# A helical minibinder and its interface with a Clostridium Spo0A-like protein

The starting design was a 93-residue minibinder that rested its second and third helices against a Spo0A-like protein from Clostridium. All structures and binding effects described here were predicted by computation, and none was measured in a laboratory.

The target sequence, which may be one domain of the protein: MDKGQDKVIKFYIENSIEIGEFSLEKEVNELLSEFITPYKRSFEAIKIGVILLVNNIEYRNKATKLYEKIAEILDSTYSSIYRSIRYSLDVAYWQGRLKNKSIGEYKFIEPQTKPTPFEFMNMIREQISTKMNRCFVAKSKALKGGDVIG

The starting design: MLDSIIKKIKAIKETASPSNKIRLEQLELFAEMADNQAKAYAKTGSKKAIADALEFLKELFKNAKNKLQGENKEEIQELIKELEAEIKKVKAQ

This is the structural model for those sequences.
């Protein structure tokens, strides 16, 4: 069996977050699919990058370290990962999937608003973090509804 | 309200194994979310909502502790005790 797949499986298990109905991998997958056509490695590379950004606040300002970690997980190189992600964003931009859309306060307006790969992943991370926080609030209230005298 | 606990998680991460470090990063994230939520509820004066947020954080800490190995498990157990003390303070106010 491919040892690269073992690293990817281990990554998703170790970086999982579940809060009520919120599942980190599922939520990132669903949100990314609104902008990036799901293809093999490039879609997965972006997803891994976003999950890393959610789970590791120090990556927010360390693009090189982020791409190196994605490359490590996917048994690839920094250059290959960066080019793959850039290409996927270029395709999404050309297909109009980024046009007149927004993630939080960021707006995609052709041609002046195409984000860098790092900017895009952080925009997605910010939206995912917002939803995660809302699910945290909702779940804490659900536990109150089921309170027992302690 | 959670500043001490967050600082302690950051310190524990410095020497943690790679596997434990991932879980400690998640605990730091959860603590920050709970701290932000508690600060927001403090503005409205809702002691019960603050306690509820901290109780849920405690549940998340207990779940994460079960996945940790070695001394980090014991260190997180001590943070759970600190969190229980904070919850009692909030309820007593």
């Amino acid at each position: 069996m491919d040892k690269g797949q073992d690293k990817v499986i281990k990554f998703y298990i170790e970086n999982s977050i579940e809060i009520g109905e919120f599942s980190l991998e599922k939520e990132v997958n669903e949100l990314l699919s609104e902008f990036i056509t799901p293809y093999k490695r490039s879609f997965e590379a972006i997803k891994i990058g976003v999950i890393l950004l959610v789970n590791n606040i120090e990556y927010r300002n360390k693009a090189t370290k982020l791409y190196e970690k994605i490359a490590e997980i996917l048994d690839s190189t920094y250059s290959s990962i960066y080019r793959s992600i850039r290409y996927s964003l270029d395709v999404a931009y050309w297909q109009g999937r980024l046009k007149n859309k927004s993630i939080g306060e960021y707006k995609f307006i052709e041609p002046q608003t195409k984000p860098t790969p790092f900017e895009f992943m952080n925009m997605i991370r910010e939206q995912i973090s917002t939803k995660m926080n809302r699910c945290f609030v909702a779940k804490s209230k659900a536990l109150k509804g089921g309170d027992v005298i302690g | 309200m959670l500043d001490s606990i967050i600082k302690k998680i950051k310190a524990i991460k410095e020497t943690a194994s790679p596997s434990n470090k991932i879980r400690l990063e998640q605990l730091e994230l959860f603590a920050e979310m709970a701290d932000n939520q508690a600060k927001a509820y403090a503005k409205t004066g809702s002691k019960k909502a603050i306690a509820d947020a901290l109780e849920f954080l405690k549940e998340l800490f207990k779940n994460a502790k079960n996945k940790l190995q070695g001394e980090n498990k014991e260190e997180i157990q001590e943070l759970i005790k600190e969190l229980e003390a904070e919850i009692k303070k909030v309820k007593a106010q």

Early in binder helix 2, I22, R23 and Q26 met the target stretch from I13 to I17, where a helix gives way to a loop. Binder F30 lay against target I17 and I19 in that loop. Binder L29, M33, A34 and Q37 followed the target helix carrying M132, N133, F136, V137 and S140. From binder helix 3, F56 and L60 also reached target F136, while D52 met target K144.

## The outskirts of the interface

Trial 1 made the substitution E71K in binder helix 4, where the glutamate had no lasting contact with the target. The calculation was indifferent, and the starting design remained the working design. The lysine found no partner either, so the charge reversal was probably too remote to matter.

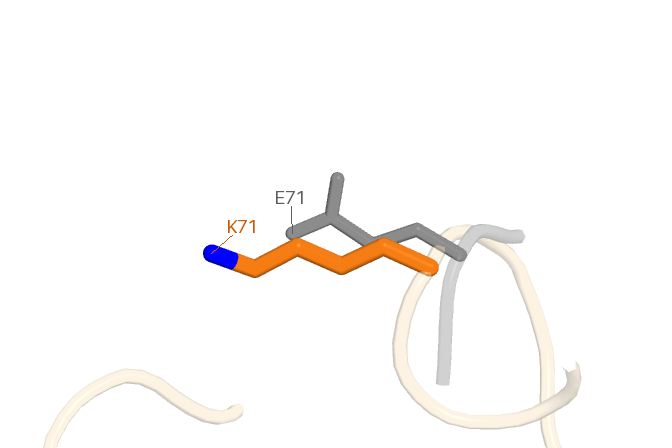
Binder E71K, with the old side chain gray and the new one orange; target residues, blue in these close-ups, are too distant to appear here. Throughout, dashed lines are the polar contacts of just the one model drawn; the text goes by what most predictions agree on, which may be fewer bonds.

Trial 2 reversed a charge in helix 3 with K48E, replacing a lysine that only grazed target K144. The variant performed about like the working design in silico and was not kept. The glutamate did form a salt bridge with target K144, but exposed ion pairs often gain little, because water already solvates both charges well.

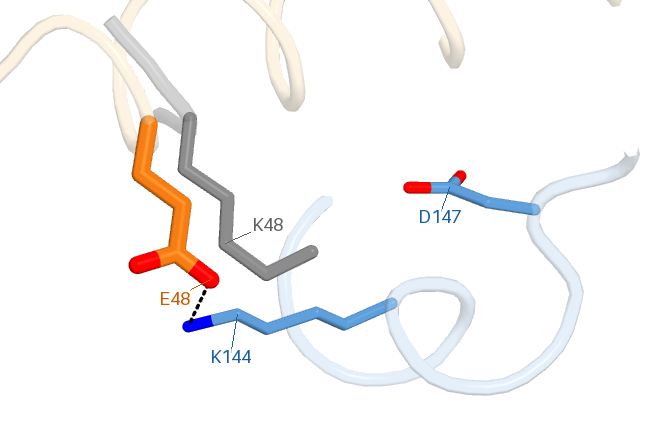
Binder K48E beside target K144 and D147.

## Helix 2 at the target loop

Trial 3 introduced Q26Y. The glutamine had rested against target I17 and hydrogen-bonded to both target N55 and the backbone of target S16. The substitution was predicted to destabilize the complex greatly and was dropped. No reliable pose emerged, so the tyrosine's contacts could not be read, though a bulky ring may be a poor match for a site occupied by a slender amide.

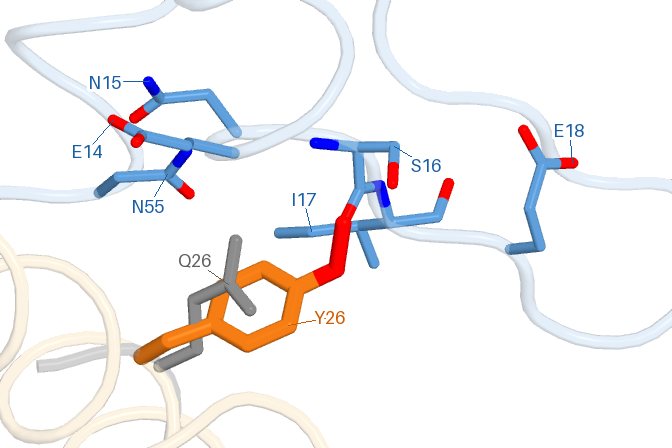
Binder Q26Y with the target stretch from E14 to E18 and target N55.

## Around target F136

Trial 4 combined Q37L and A49E. Binder Q37 had touched target F136 and V137 and hydrogen-bonded to target S140, while binder A49 had no consistent partner. The calculation favored the pair, and both entered the working design.

Leucine gave up the hydrogen bond but stayed against target F136 and V137, and the new glutamate made no lasting contact. A nonpolar side chain may have suited those neighbors better than glutamine did, but neither substitution was tested alone, so neither can take the credit.

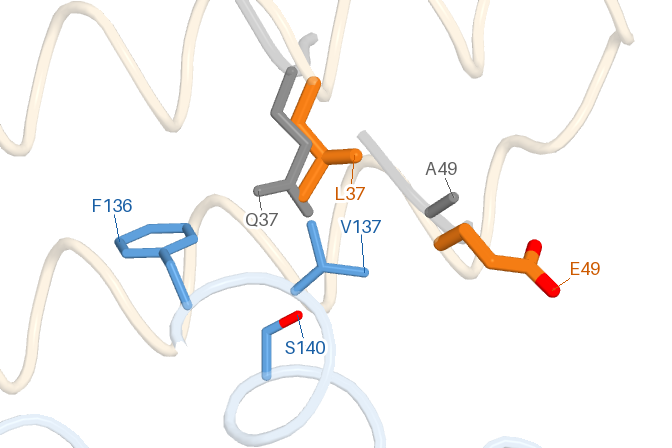
Binder Q37L and A49E, shown with target F136, V137 and S140.

Trial 5 changed the same helix 2 position with L37N, removing the leucine that lay against target F136 and V137. This variant outperformed the working design by a wide margin in silico and replaced it.

The asparagine traded those nonpolar contacts for a hydrogen bond to target N133. Glutamine also carries an amide, but it had bonded to target S140, so polarity alone is an unlikely explanation. Being one carbon shorter, asparagine probably placed its amide at a better distance for a different partner, with less flexibility to lose.

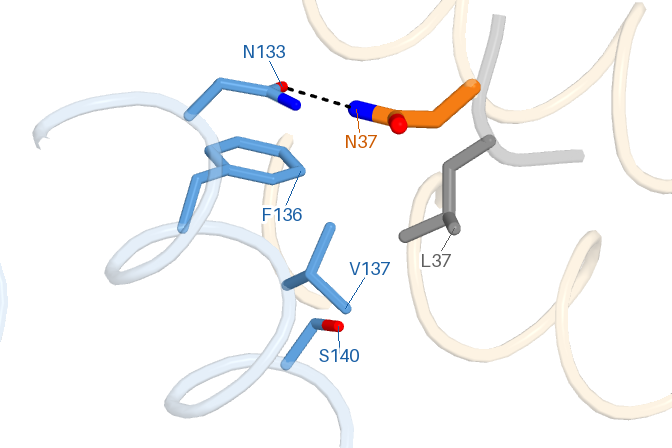
Binder L37N among target N133, F136, V137 and S140.

Trial 6 made F56L in helix 3, where the phenylalanine had spread across target I19, F136, K139, S140 and L143. The substitution was predicted to stabilize the complex and was carried forward alongside N37 and E49.

Leucine retained target F136, K139 and S140 and let go of the others. Meanwhile, binder A53 came into contact with target F136, and binder L60 reached target I19. The smaller side chain may have let helix 3 settle more snugly, so that its neighbors shared the packing.

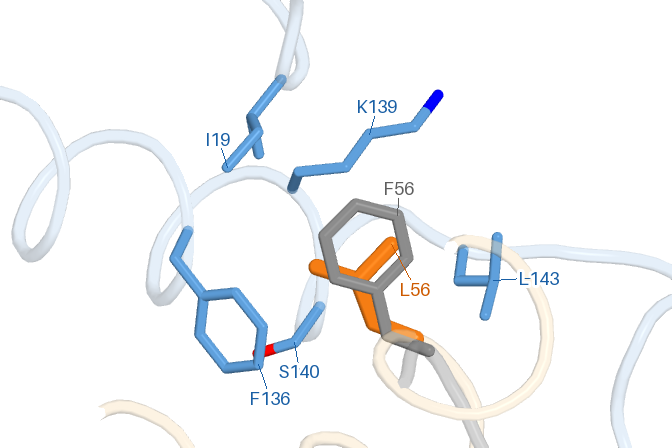
Binder F56L with target I19, F136, K139, S140 and L143.

Trial 7 tested M33L, at a methionine nestled against target M132, N133 and F136. By the model, binding was about as likely as before, and the methionine stayed. Leucine touched the same residues, suggesting that either nonpolar side chain could fill the space. Binder E25 also drew near the like-charged target E58, with no evident net cost.

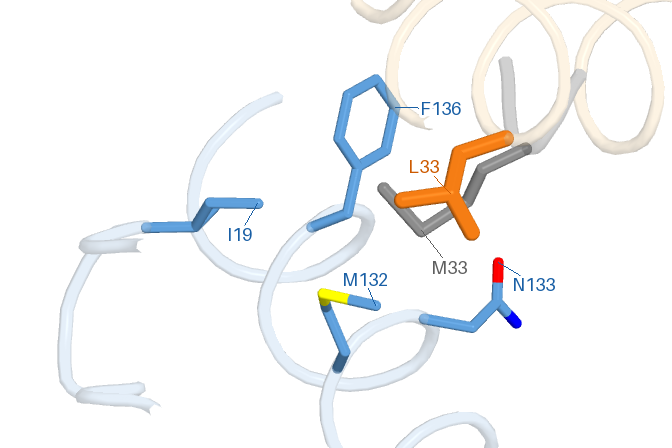
Binder M33L with target I19, M132, N133 and F136.

Trial 8 paired E49Q with L60A. Binder E49 had only brushed target K141, whereas binder L60 had leaned on target I19 and F136. The pair was disfavored by the calculation and set aside.

The glutamine still brushed target K141. The alanine lost the leucine's partners and met target I149, binder F30 picked up target I149 and G150, and binder A53 came away from target F136. Binder E25 again approached target E58. Lost nonpolar bulk at position 60 is a plausible cause, although this trial did not separate the substitutions.

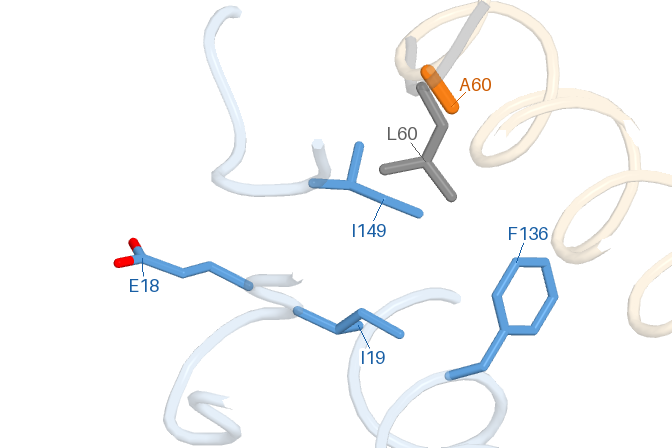
Binder L60A with target E18, I19, F136 and I149.

## Target E14 to I19 and the neighboring surface

Trial 9 brought together Q26D and A53L. Binder Q26 had linked target S16, I17 and N55, and binder A53 had sat against target F136. The variant underperformed in silico, so the working design stood.

Aspartate made neither of the glutamine's hydrogen bonds and scarcely reached target I17. The new leucine contacted target F136 and V137. Elsewhere, binder R23 bonded to the backbone of target E14, binder F30 met target F136 and binder N37 met target V137, while binder L60 lost target I19. The missing bonds at position 26 may have outweighed the added contacts, but the leucine's own effect remained unknown.

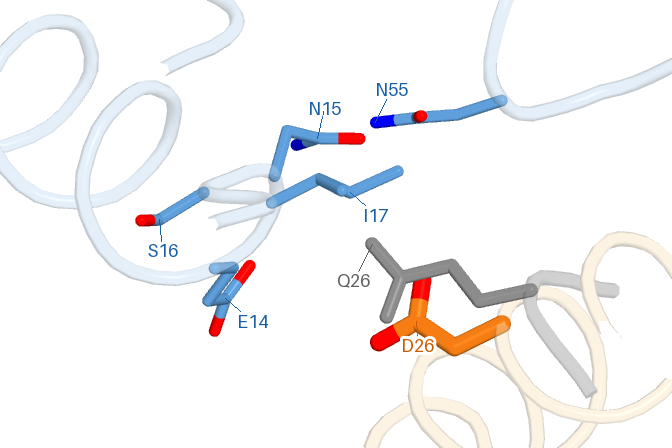
Binder Q26D facing target E14, N15, S16, I17 and N55.

Trial 10 applied Q26Y to the current working design, whose glutamine still touched target I17 and bonded to target S16 and N55. By the model, the result was far less likely to bind, and it was discarded.

This time the contacts could be read. Tyrosine hydrogen-bonded to the backbone of target E14 and N15 and lay against both, as well as target I17 and N55. Binder F30 gained target F136 as binder A53 lost it. The new bonds apparently could not replace the original ones, perhaps because the ring shifted how the binder sat.

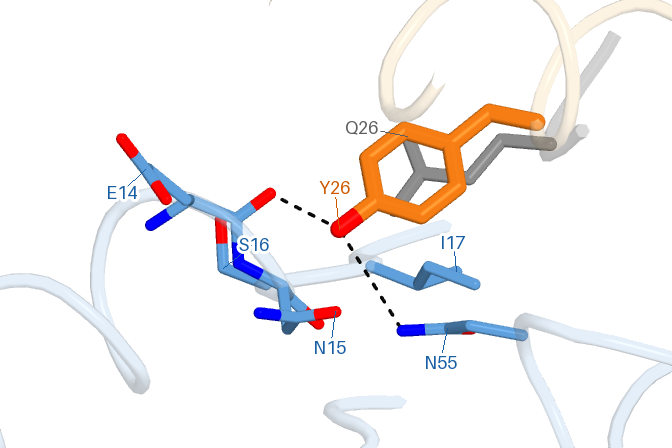
Binder Q26Y alongside target E14, N15, S16, I17 and N55.

Trial 11 made I22K, at an isoleucine that had rested on target E14 and N15. It was predicted to destabilize the complex and was not adopted. Lysine formed a salt bridge with target E14 but lost target N15, and binder L60 slipped off target I19. An exposed ion pair probably did not repay the loss of the branched side chain's close fit.

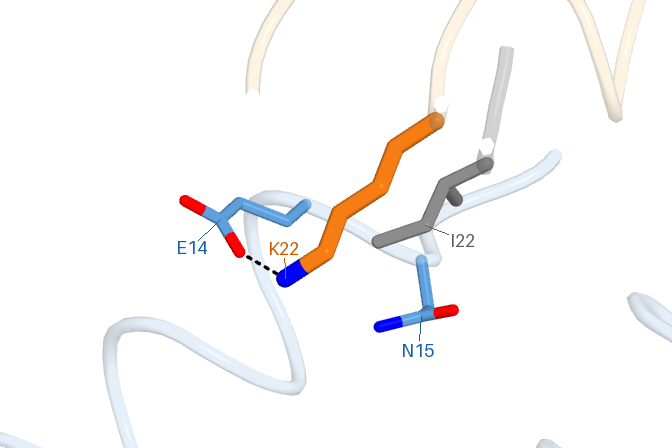
Binder I22K next to target E14 and N15.

Trial 12 shortened a helix 3 side chain with L57V, where the leucine had made only glancing contact with target F136. The calculation showed no clear preference, and leucine was retained. Valine was just as peripheral, which likely explains the tolerance, and a new contact between binder R23 and target E14 made no apparent difference.

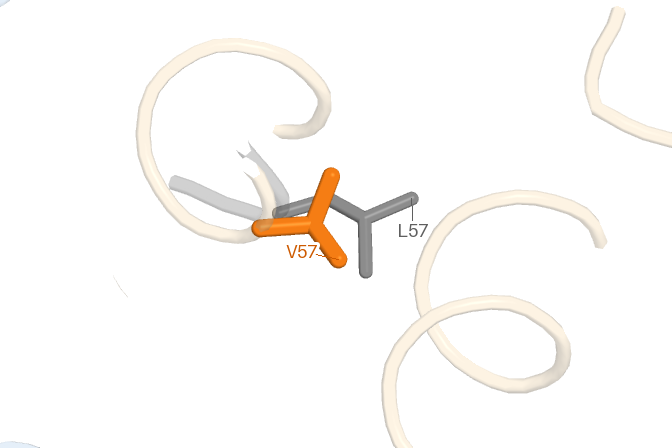
Binder L57V, with no target residue near enough to be drawn.

Trial 13 tested Q26E, exchanging the amide that bonded to target S16 and N55 for a carboxylate of nearly the same shape. The calculation strongly disfavored it, and glutamine stayed.

Glutamate merely skimmed target S16 and I17. Binder R23 gained a bond to the backbone of target E14, but binder A53 and L60 lost target F136 and I19, respectively. An amide can both donate and accept hydrogen bonds, whereas a charged carboxylate only accepts them and is costly to pull out of water. Taken with the aspartate and tyrosine variants, this suggests that the site needed both glutamine's shape and its neutral amide.

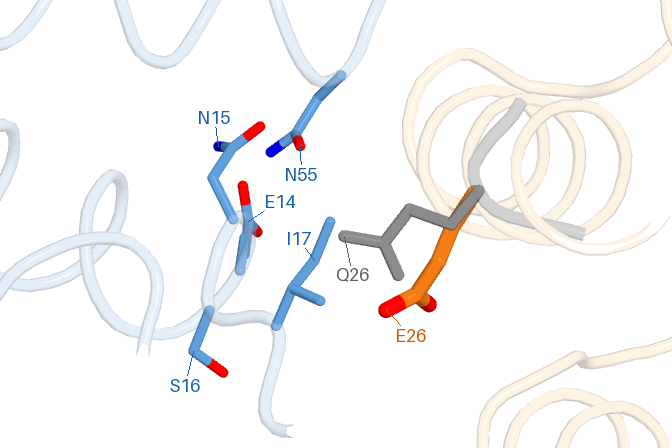
Binder Q26E with target E14, N15, S16, I17 and N55.

## Along binder helix 3

Trial 14 combined D52E and E59D. Binder D52 had lain against target S140, and binder E59 had just reached target L143. Predicted stability was essentially unchanged, and neither substitution was kept. The longer E52 added contact with target K144, while D59 remained at the fringe of target L143. Both changes preserved charge at the rim, where side-chain length may matter little.

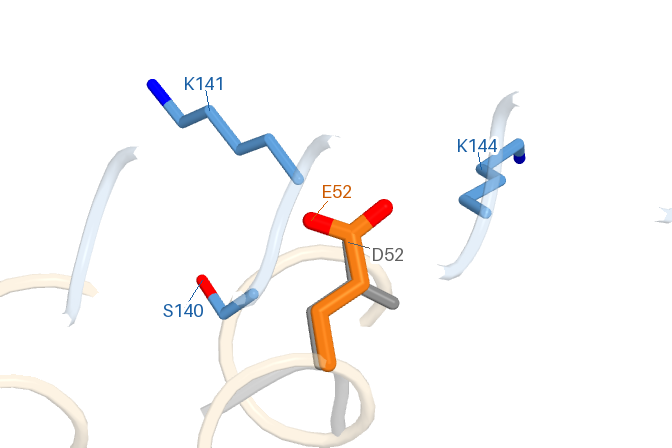
Binder D52E near target S140, K141 and K144.

Trial 15 put an aromatic ring at the same position with D52Y, replacing the aspartate beside target S140. The variant ran level with the working design in silico and was left behind. Tyrosine also touched target S140, while binder R23 met target E14 and binder E25 neared target E58. With aspartate, glutamate and tyrosine faring alike, this position seemed to demand no particular chemistry.

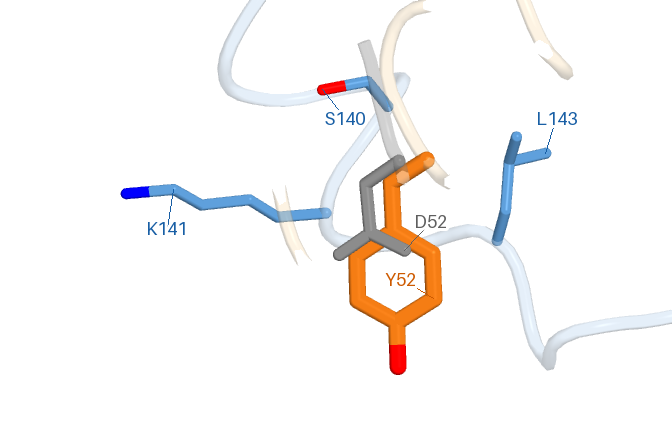
Binder D52Y near target S140, K141 and L143.

Trial 16 introduced L60P, at the leucine spanning target I19 and F136. The substitution was predicted to destabilize the complex severely and was rejected.

Proline kept only a faint contact with target F136, and binder D52 and A53 lost target S140 and F136, respectively. On helix 2, binder E25, L29 and F30 picked up target N56, V54 and F136, in that order. Like alanine in trial 8, proline removed nonpolar reach. It also lacks the backbone hydrogen that a helix relies on, so it may have distorted helix 3.

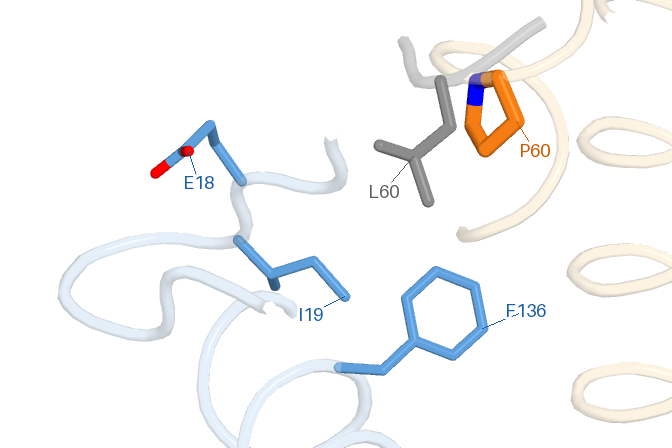
Binder L60P with target E18, I19 and F136.

Trial 17 made E55K, at a glutamate that lightly touched target L143. The model found binding neither clearly more nor less likely, and the working design was unchanged. Lysine grazed target L143 and D147 without forming a salt bridge, probably too loosely for its charge to count.

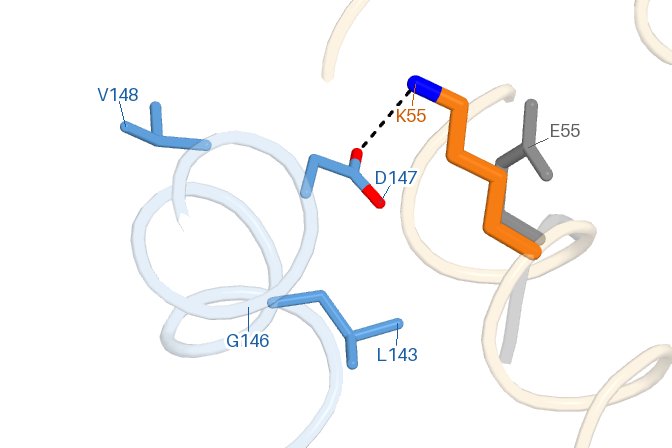
Binder E55K with target L143, G146, D147 and V148.

## The interface as a whole

The best design overall was the one reached in trial 6. It differed from the start by Q37N, A49E and F56L, far outperformed it in silico, and had a confidently predicted interface.

The final sequence: MLDSIIKKIKAIKETASPSNKIRLEQLELFAEMADNNAKAYAKTGSKKEIADALELLKELFKNAKNKLQGENKEEIQELIKELEAEIKKVKAQ

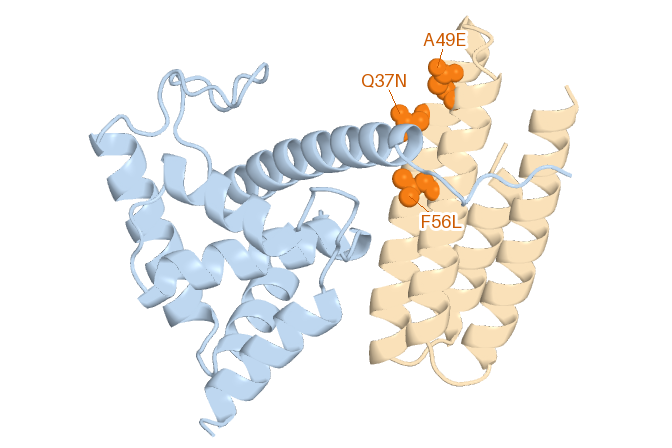
The whole final complex, with the target pale blue, the binder pale orange and the side chains changed by Q37N, A49E and F56L as orange spheres.

Against this target, the predictions favor a nonpolar center flanked by precisely placed amides. On the binder, that means glutamine at 26, bonding to target N55 and the backbone of target S16, and asparagine at 37, bonding to target N133. Around target F136, they favor leucine over phenylalanine at binder position 56, leucine at 60, and either methionine or leucine at 33. Isoleucine is preferred to lysine at binder position 22. Binder R23, L29, F30 and A34 also line the interface, although they were never varied.

The predictions argue against an acid or a tyrosine at binder position 26, against proline at 60, and probably against alanine there too. Binder positions 48, 52, 55, 57, 59 and 71 tolerated the substitutions tried but offered no clear gain. Neither new salt bridge improved predicted binding, and the calculation appeared to reward side chains that fit their site over those that simply touched more of the target.